Refining an antibody Fv against an Achromobacter GrlR family protein

The problem at this site is to cover a largely hydrophobic surface while finding partners for the polar groups scattered through it. Loops rich in proline and aliphatic side chains offer plenty to pack against, but a glutamine sits among them, and an aspartate and arginines lie nearby. The target is a GrlR family regulatory protein from Achromobacter, possibly a single domain of it, and the binder is an antibody Fv. The structures and every effect on binding described here come from computation, not experiment.

Target sequence: MLNGLWHLVFQVPGDHGGGAVVIDGGKALGGDAACTYIGKITEQDGEVSGELAIRYVNRAFPPLIPQLPNYTVVVIGRLDGKSLKLVGTLPGVPGAPEISITGTKHTDL

Starting Fv: VH: EVQLVESGGVVVQPGGSLRLSCAASGFTISKSTLSWVRQAPGKGLEWVSLIISKIDLTYYADSVKGRFTISRDNSKNSLYLQMSSLRAEDTALYYCASNNSGSEEKPGFGMPVWGKGTTVTVSS VL: DIQMTQSPSSLSASVGDRVTITCQASQVVDDFLNWYQQKPGKAPKLLIYDASNLYTGVPSRFSGSGSGTDFTFTISSLQPEDIATYYCQQALSPSRTFGPGTKVDIK

In silico complex, binder last:
Amino acid sequence: MLNGLWHLVFQVPGDHGGGAVVIDGGKALGGDAACTYIGKITEQDGEVSGELAIRYVNRAFPPLIPQLPNYTVVVIGRLDGKSLKLVGTLPGVPGAPEISITGTKHTDL
Amino acid sequence: EVQLVESGGVVVQPGGSLRLSCAASGFTISKSTLSWVRQAPGKGLEWVSLIISKIDLTYYADSVKGRFTISRDNSKNSLYLQMSSLRAEDTALYYCASNNSGSEEKPGFGMPVWGKGTTVTVSS
Amino acid sequence: DIQMTQSPSSLSASVGDRVTITCQASQVVDDFLNWYQQKPGKAPKLLIYDASNLYTGVPSRFSGSGSGTDFTFTISSLQPEDIATYYCQQALSPSRTFGPGTKVDIK
């Protein structure tokens, strides 16, 4: 079941970050110390797809991708029980690296 | 003592090629975001190219895309701008600039550190 | 790319006058907007970052405000050393486009 509160780990070459997101009925809302995440994430037959708008809001903390404050991440991957494995791409930023995303469900809704 | 020093600007023929260099000291370019910014005689500032060194992301102004390549050499702590198919409108003073001030204070998304520039003249 | 405009293109004012320069972005840039000063023959100098934050060592007579698409730069009391061209620059996108500049002169 995709609905729930998820802990996320993001990886790019040479760095990593973490955040949390609530997914409910395809709507995704979350964030980390620096950024908010707003978008849609859906699942069919274990296949997950979606997109998140990432906005840099808390200037006390650096964003995962330095000097890039707002962007869209398009995600694809799989749900397996309480685990998510996703790959994120940044279509508005040609040449940006893929983001590896792993998720663990903390709480059902 | 954070410093950027540009070099390589010369007079060159239209259609020619040229590589500009920018040597950094007082900070490491591998953790920095750097830009080339140019200024034609009597004109305003024009952003040319950017590199986010940490993830090797490069970006170009439409006016130079396909003709210019930004790159870096971490061992020499240096930034480069390879220019080809040069045109008269590329005549300008070329600055390199950095978000990294060498201090813990961060100037947000501003560029506090600039070199003195190097002049490129494209003339037949 | 995000287009930037500035008004006025030039102005003349007396020492002690309040000077106001505006900058407009073609798209929302939130508060990712910087202001630079450039004196003749010199490299640009960062004054204001992220719309309203004064960079270290910059005199307090300089200020910035605004968000979204409309931004204002103010010199509260113009001094002779403020003769320069002032540029805004958006930093929301990797294409860090500048405004066309505003020349400020003393009468």

Binder residues are labelled HC or LC, for heavy or light chain, and unlabelled residues are the target's. Numbering runs sequentially along each chain rather than following an antibody scheme.

In the starting model, the target loop from Pro63 to Pro69 lies at the centre, with Gln67 held by both chains. CDR-H2 reaches Asp15 and a hydrophobic patch around Ile65, Val93 and Pro97, while LC aspartates pair with Arg55 and Arg59. Each step makes one replacement in the reference, meaning the best design so far, which is initially the starting Fv.

Step 1 changes HC lysine 54 to methionine in CDR-H2. The lysine packs against Asp15 and Pro66 and forms a salt bridge with the aspartate. With this replacement, the Fv is predicted to bind worse. Methionine keeps the Pro66 contact but loses Asp15, probably because it offers similar length without the positive charge. The lysine stays.

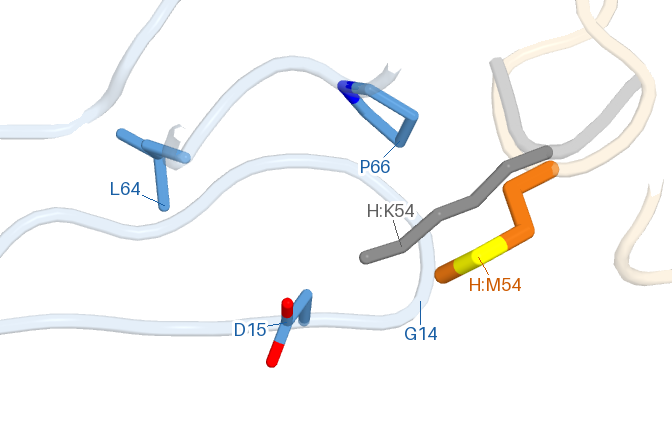
HC lysine 54 to methionine near target Asp15, Leu64 and Pro66, with the old side chain gray, the new one orange and the target blue. Dashes in these pictures mark polar contacts in a single prediction; a bond that most other predictions lack is treated as absent in the text.

Step 2 changes LC alanine 91 to methionine in CDR-L3, where the alanine just grazes Pro69. The computed stability of the complex is essentially unchanged. Methionine only brushes Gln67 and Pro69, while HC Leu57 loses Val93 and the HC Gly108 backbone loses its hydrogen bond to Gln67. The extra bulk seems to buy little, and alanine is kept.

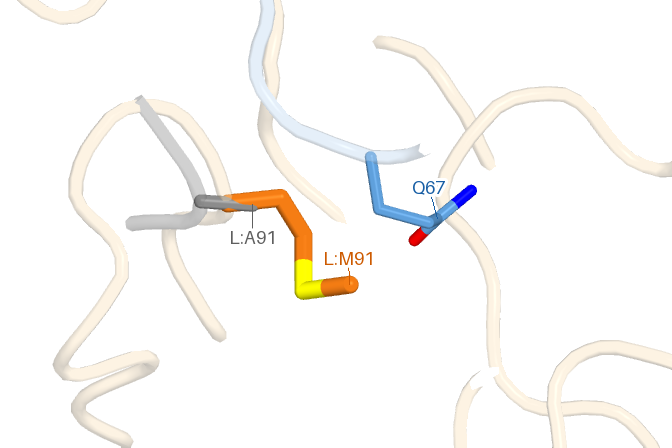
LC alanine 91 to methionine, with target Gln67.

Step 3 changes HC phenylalanine 109 to tryptophan. This CDR-H3 ring rests against Tyr56, Gln67 and Pro69. Predicted recognition in the variant is far poorer than in the reference, which stands. No reliable bound arrangement emerges, so there are no new contacts to interpret, but the larger indole may simply not fit.

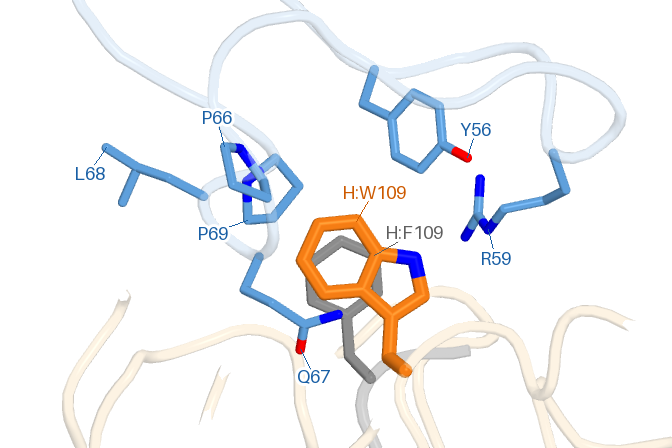
HC phenylalanine 109 to tryptophan, with target Tyr56, Arg59 and Pro66 through Pro69.

Step 4 changes HC threonine 58 to lysine, at a CDR-H2 position with no persistent target contact. This is a predicted gain for binding, and the variant becomes the reference. The lysine makes only glancing contact with Val93, while HC Ile55 now packs against Val12. A small adjustment of the loop is conceivable, but the contacts do not really explain the gain.

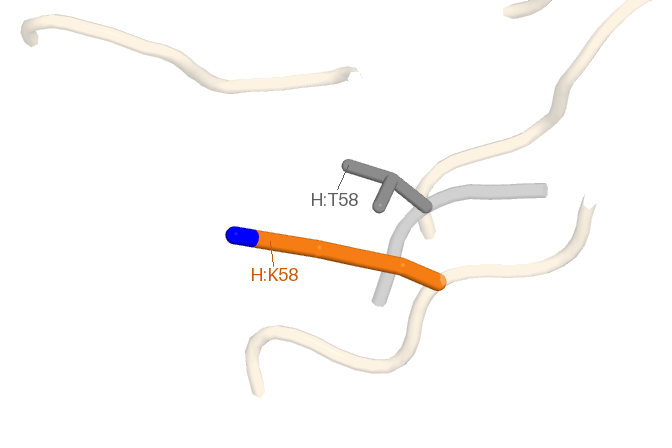
HC threonine 58 to lysine, with no target residue near enough to draw.

Step 5 changes HC phenylalanine 109 to isoleucine, again replacing the ring that meets Tyr56, Gln67 and Pro69. The Fv is expected to bind far worse, so phenylalanine remains. Isoleucine scarcely reaches Gln67. HC Pro107 picks up Tyr56 and Pro62, but the HC Gly108 hydrogen bond disappears, as does HC Tyr59 packing against Leu68. Taken with the tryptophan result, this suggests a space that needs a flat ring of about phenylalanine's size.

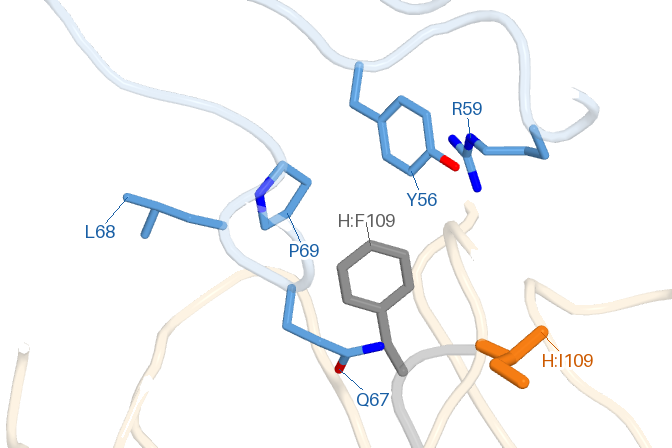
HC phenylalanine 109 to isoleucine, with target Tyr56, Arg59 and Gln67 through Pro69.

Step 6 changes HC leucine 57 to histidine in CDR-H2. The leucine lies against Leu90, Val93 and Ala96. The replacement strongly destabilizes the modelled complex and is dropped. The variant cannot be placed on the target with confidence, plausibly because a rigid, polar imidazole suits this aliphatic patch in neither shape nor chemistry.

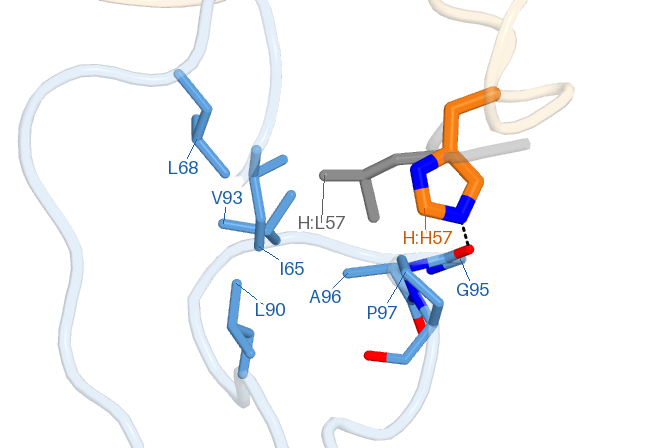
HC leucine 57 to histidine, with target Ile65, Leu68, Leu90, Val93, Ala96 and Pro97.

Step 7 changes LC phenylalanine 32 to histidine in CDR-L1, where the ring packs against Tyr56, Arg59 and Pro69. Recognition is predicted to be much poorer than in the reference, and phenylalanine is retained. There is no dependable model of this complex. Histidine is aromatic but smaller and more polar, so it probably covers the proline and its neighbours less well.

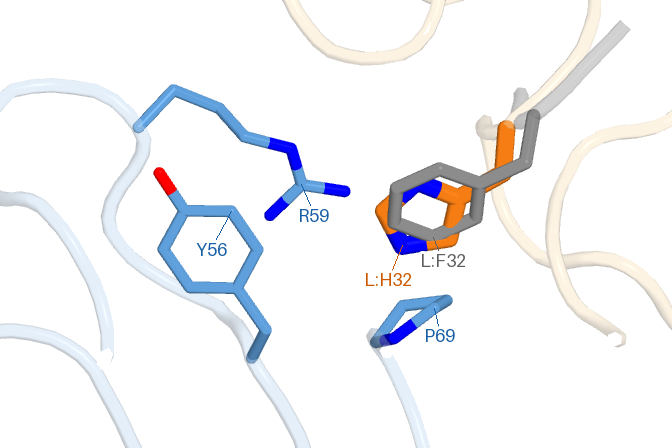
LC phenylalanine 32 to histidine, with target Tyr56, Arg59 and Pro69.

Step 8 changes HC tyrosine 59 to valine, at a CDR-H2 position touching Leu68 and Val93. This is computed to be about neutral for binding, and the reference stands. Valine makes no lasting target contact, and LC Leu92 loses Pro69, but HC Leu57 gains Gly95 and LC Asp30 gains a hydrogen bond to Asn70. Either these shifts compensate or the tyrosine contributes little.

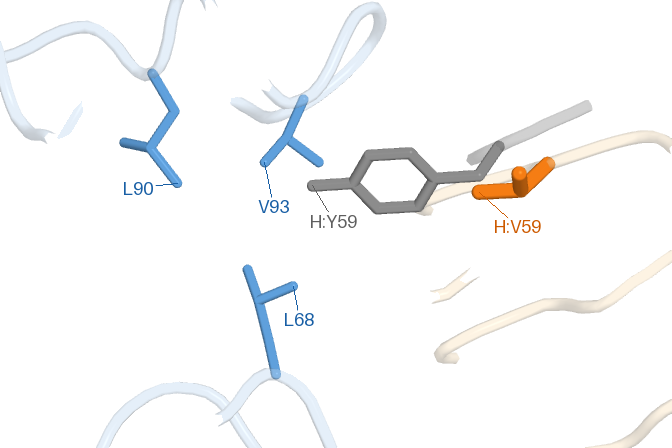
HC tyrosine 59 to valine, with target Leu68, Leu90 and Val93.

Step 9 changes HC isoleucine 55 to valine in CDR-H2. The isoleucine contacts Val12 and Ile65. With valine, the Fv is predicted to bind better, and this becomes the reference, alongside HC Lys58. Valine keeps Val12 and gives up Ile65, while HC Ile52 gains Leu68. Trimming one methylene may let the loop settle more comfortably against the target.

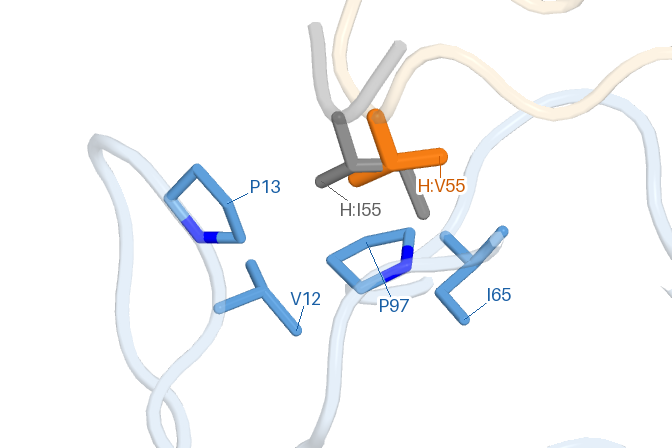
HC isoleucine 55 to valine, with target Val12, Pro13, Ile65 and Pro97.

Step 10 changes HC lysine 54 to asparagine. In the current reference, the lysine hydrogen bonds to the Leu64 backbone in addition to its Asp15 salt bridge and Pro66 packing. The predicted complex is greatly destabilized, and lysine is kept. Only the Pro66 contact survives. Neither methionine nor this short amide engages Asp15, which argues for a positive charge on a long side chain.

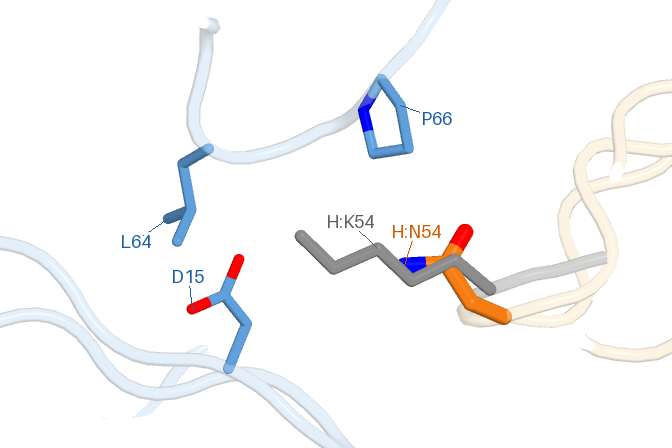
HC lysine 54 to asparagine, with target Asp15, Leu64 and Pro66.

Step 11 changes LC arginine 96 to tyrosine in CDR-L3. The arginine donates a hydrogen bond to the Gln67 backbone. Modelled recognition falls far below that of the reference, so arginine stays. Tyrosine only skims Gln67. HC Thr33 gains a hydrogen bond to that residue, and CDR-H2 trades contacts with Val12, Leu68 and Leu90 for Val93 and Pro97. The arginine probably helps hold the central loop in register.

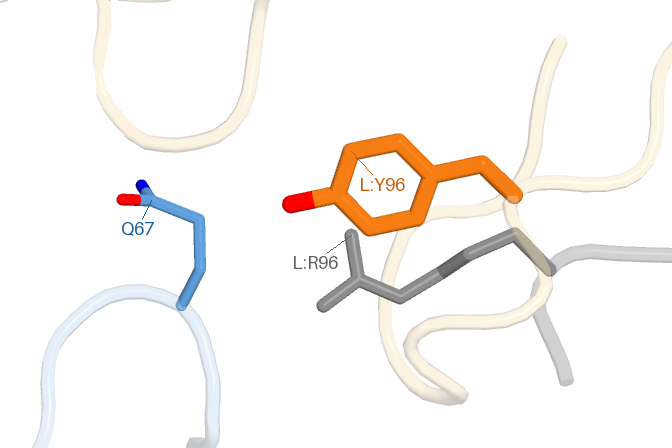
LC arginine 96 to tyrosine, with target Gln67.

Step 12 changes LC leucine 92 to phenylalanine in CDR-L3, where leucine packs against Pro69 and Asn70. The replacement is predicted to be roughly binding-neutral and is not adopted. The ring keeps Asn70 and reaches Arg55 but loses Pro69, apparently an even exchange.

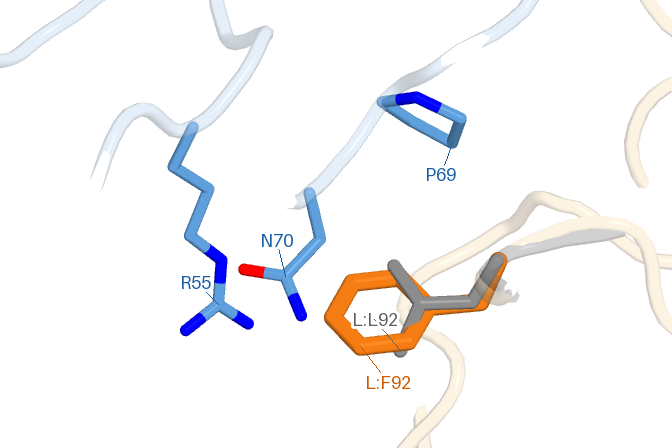
LC leucine 92 to phenylalanine, with target Arg55, Pro69 and Asn70.

Step 13 changes LC phenylalanine 32 to serine, removing the ring that lies against Tyr56, Arg59 and Pro69. The Fv is expected to bind far worse, and the reference holds. As with histidine, no trustworthy binding mode appears. Both results point to a need for a broad nonpolar face here.

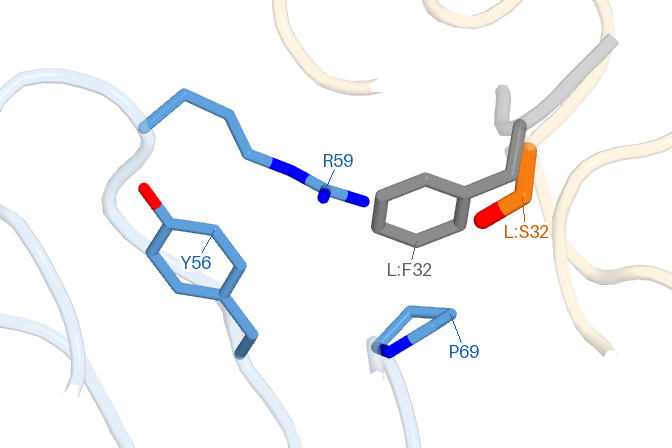
LC phenylalanine 32 to serine, with target Tyr56, Arg59 and Pro69.

Step 14 changes LC leucine 92 to asparagine, at the same contact with Pro69 and Asn70. The computed stability of the complex hardly moves, and leucine remains. Asparagine gives up the packing but hydrogen bonds to Asn70, which presumably makes up the difference.

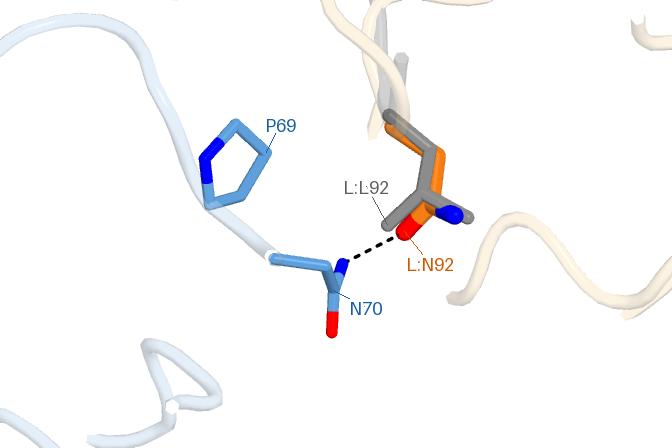
LC leucine 92 to asparagine, with target Pro69 and Asn70.

Step 15 changes HC leucine 57 to phenylalanine. The leucine now touches Leu90 and Ala96. Predicted recognition is poorer than in the reference, so leucine is kept. The ring nevertheless contacts Ile65, Leu68, Leu90, Val93, Ala96 and Pro97, a wider footprint that does not account for the loss. Since histidine also fares badly, the patch may prefer a pliable aliphatic side chain to a rigid ring.

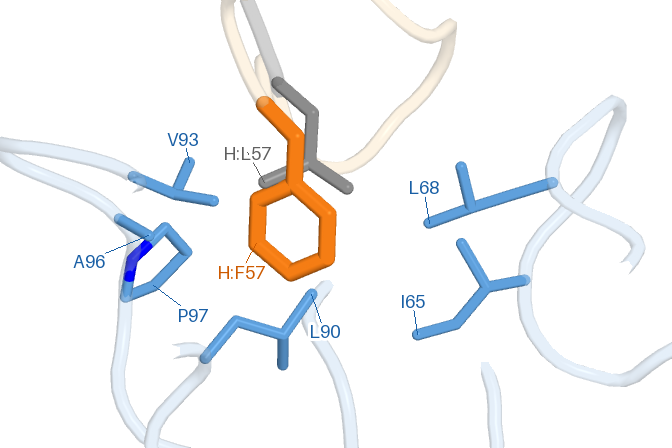
HC leucine 57 to phenylalanine, with target Ile65, Leu68, Leu90, Val93, Ala96 and Pro97.

Step 16 changes LC leucine 92 to tryptophan, again starting from packing against Pro69 and Asn70. The replacement is a predicted gain for binding and is carried into the reference. Tryptophan keeps both contacts and adds Arg55, and its backbone hydrogen bonds to Asn70. Phenylalanine and asparagine each exchange one interaction for another, whereas the indole seems broad enough to add without giving anything up.

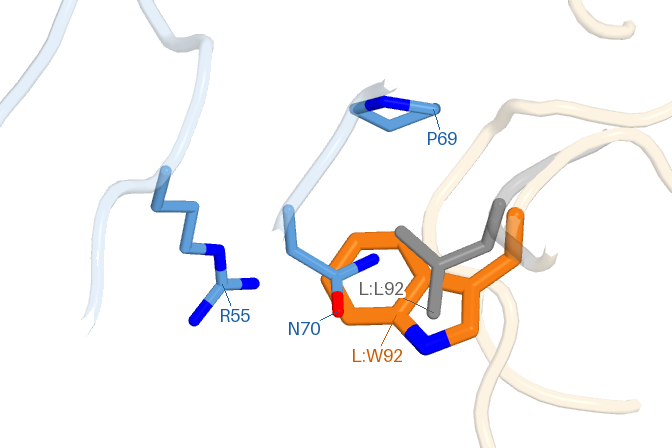
LC leucine 92 to tryptophan, with target Arg55, Pro69 and Asn70.

Step 17 changes HC serine 53 to threonine in CDR-H2, where serine has no consistent target contact. With threonine, the Fv is predicted to bind about equally well, and serine stays. Threonine does not engage the target either, so its extra methyl probably has nothing to act on.

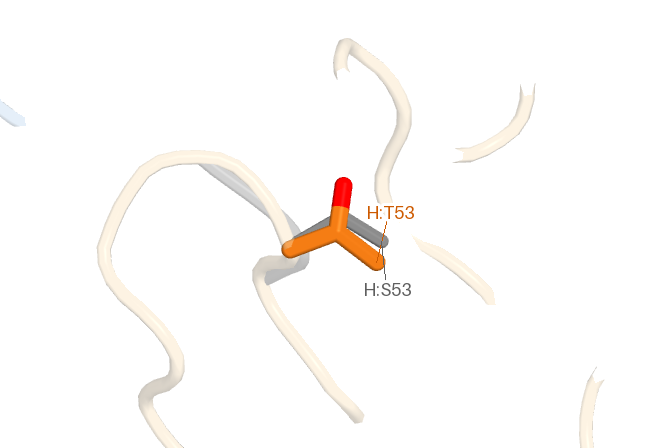
HC serine 53 to threonine, with no target residue near enough to draw.

The best design overall carries HC threonine 58 to lysine, HC isoleucine 55 to valine and LC leucine 92 to tryptophan. It is predicted to bind far better than the starting Fv, and its interface is modelled with confidence.

Final Fv: VH: EVQLVESGGVVVQPGGSLRLSCAASGFTISKSTLSWVRQAPGKGLEWVSLIISKVDLKYYADSVKGRFTISRDNSKNSLYLQMSSLRAEDTALYYCASNNSGSEEKPGFGMPVWGKGTTVTVSS VL: DIQMTQSPSSLSASVGDRVTITCQASQVVDDFLNWYQQKPGKAPKLLIYDASNLYTGVPSRFSGSGSGTDFTFTISSLQPEDIATYYCQQAWSPSRTFGPGTKVDIK

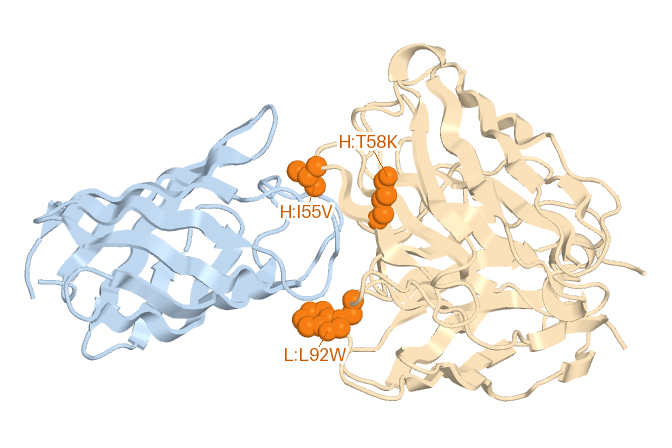
The whole final complex, with the target pale blue, the binder pale orange and side chains that differ from the start as orange spheres.

For this target, the predictions favor a close fit around the loop bearing Gln67 and Pro69. Phenylalanine is preferred at both HC 109 and LC 32, with arginine at LC 96 to bond to the Gln67 backbone and lysine at HC 54 to reach Asp15. The hydrophobic patch favors modest aliphatic side chains, valine at HC 55 and leucine at HC 57, while LC 92 has room for a tryptophan spanning Arg55, Pro69 and Asn70. Lysine is favored at HC 58 for reasons that remain unclear. LC Asp30, Asp31 and Asp50 keep their salt bridges to the target arginines, although no step tests them, and HC 53, HC 59 and LC 91 tolerate the replacements tried.

The predictions argue against removing the charge at HC 54 or LC 96, reshaping the ring at HC 109, putting smaller polar residues at LC 32, or placing a ring at HC 57, even one that touches more of the target.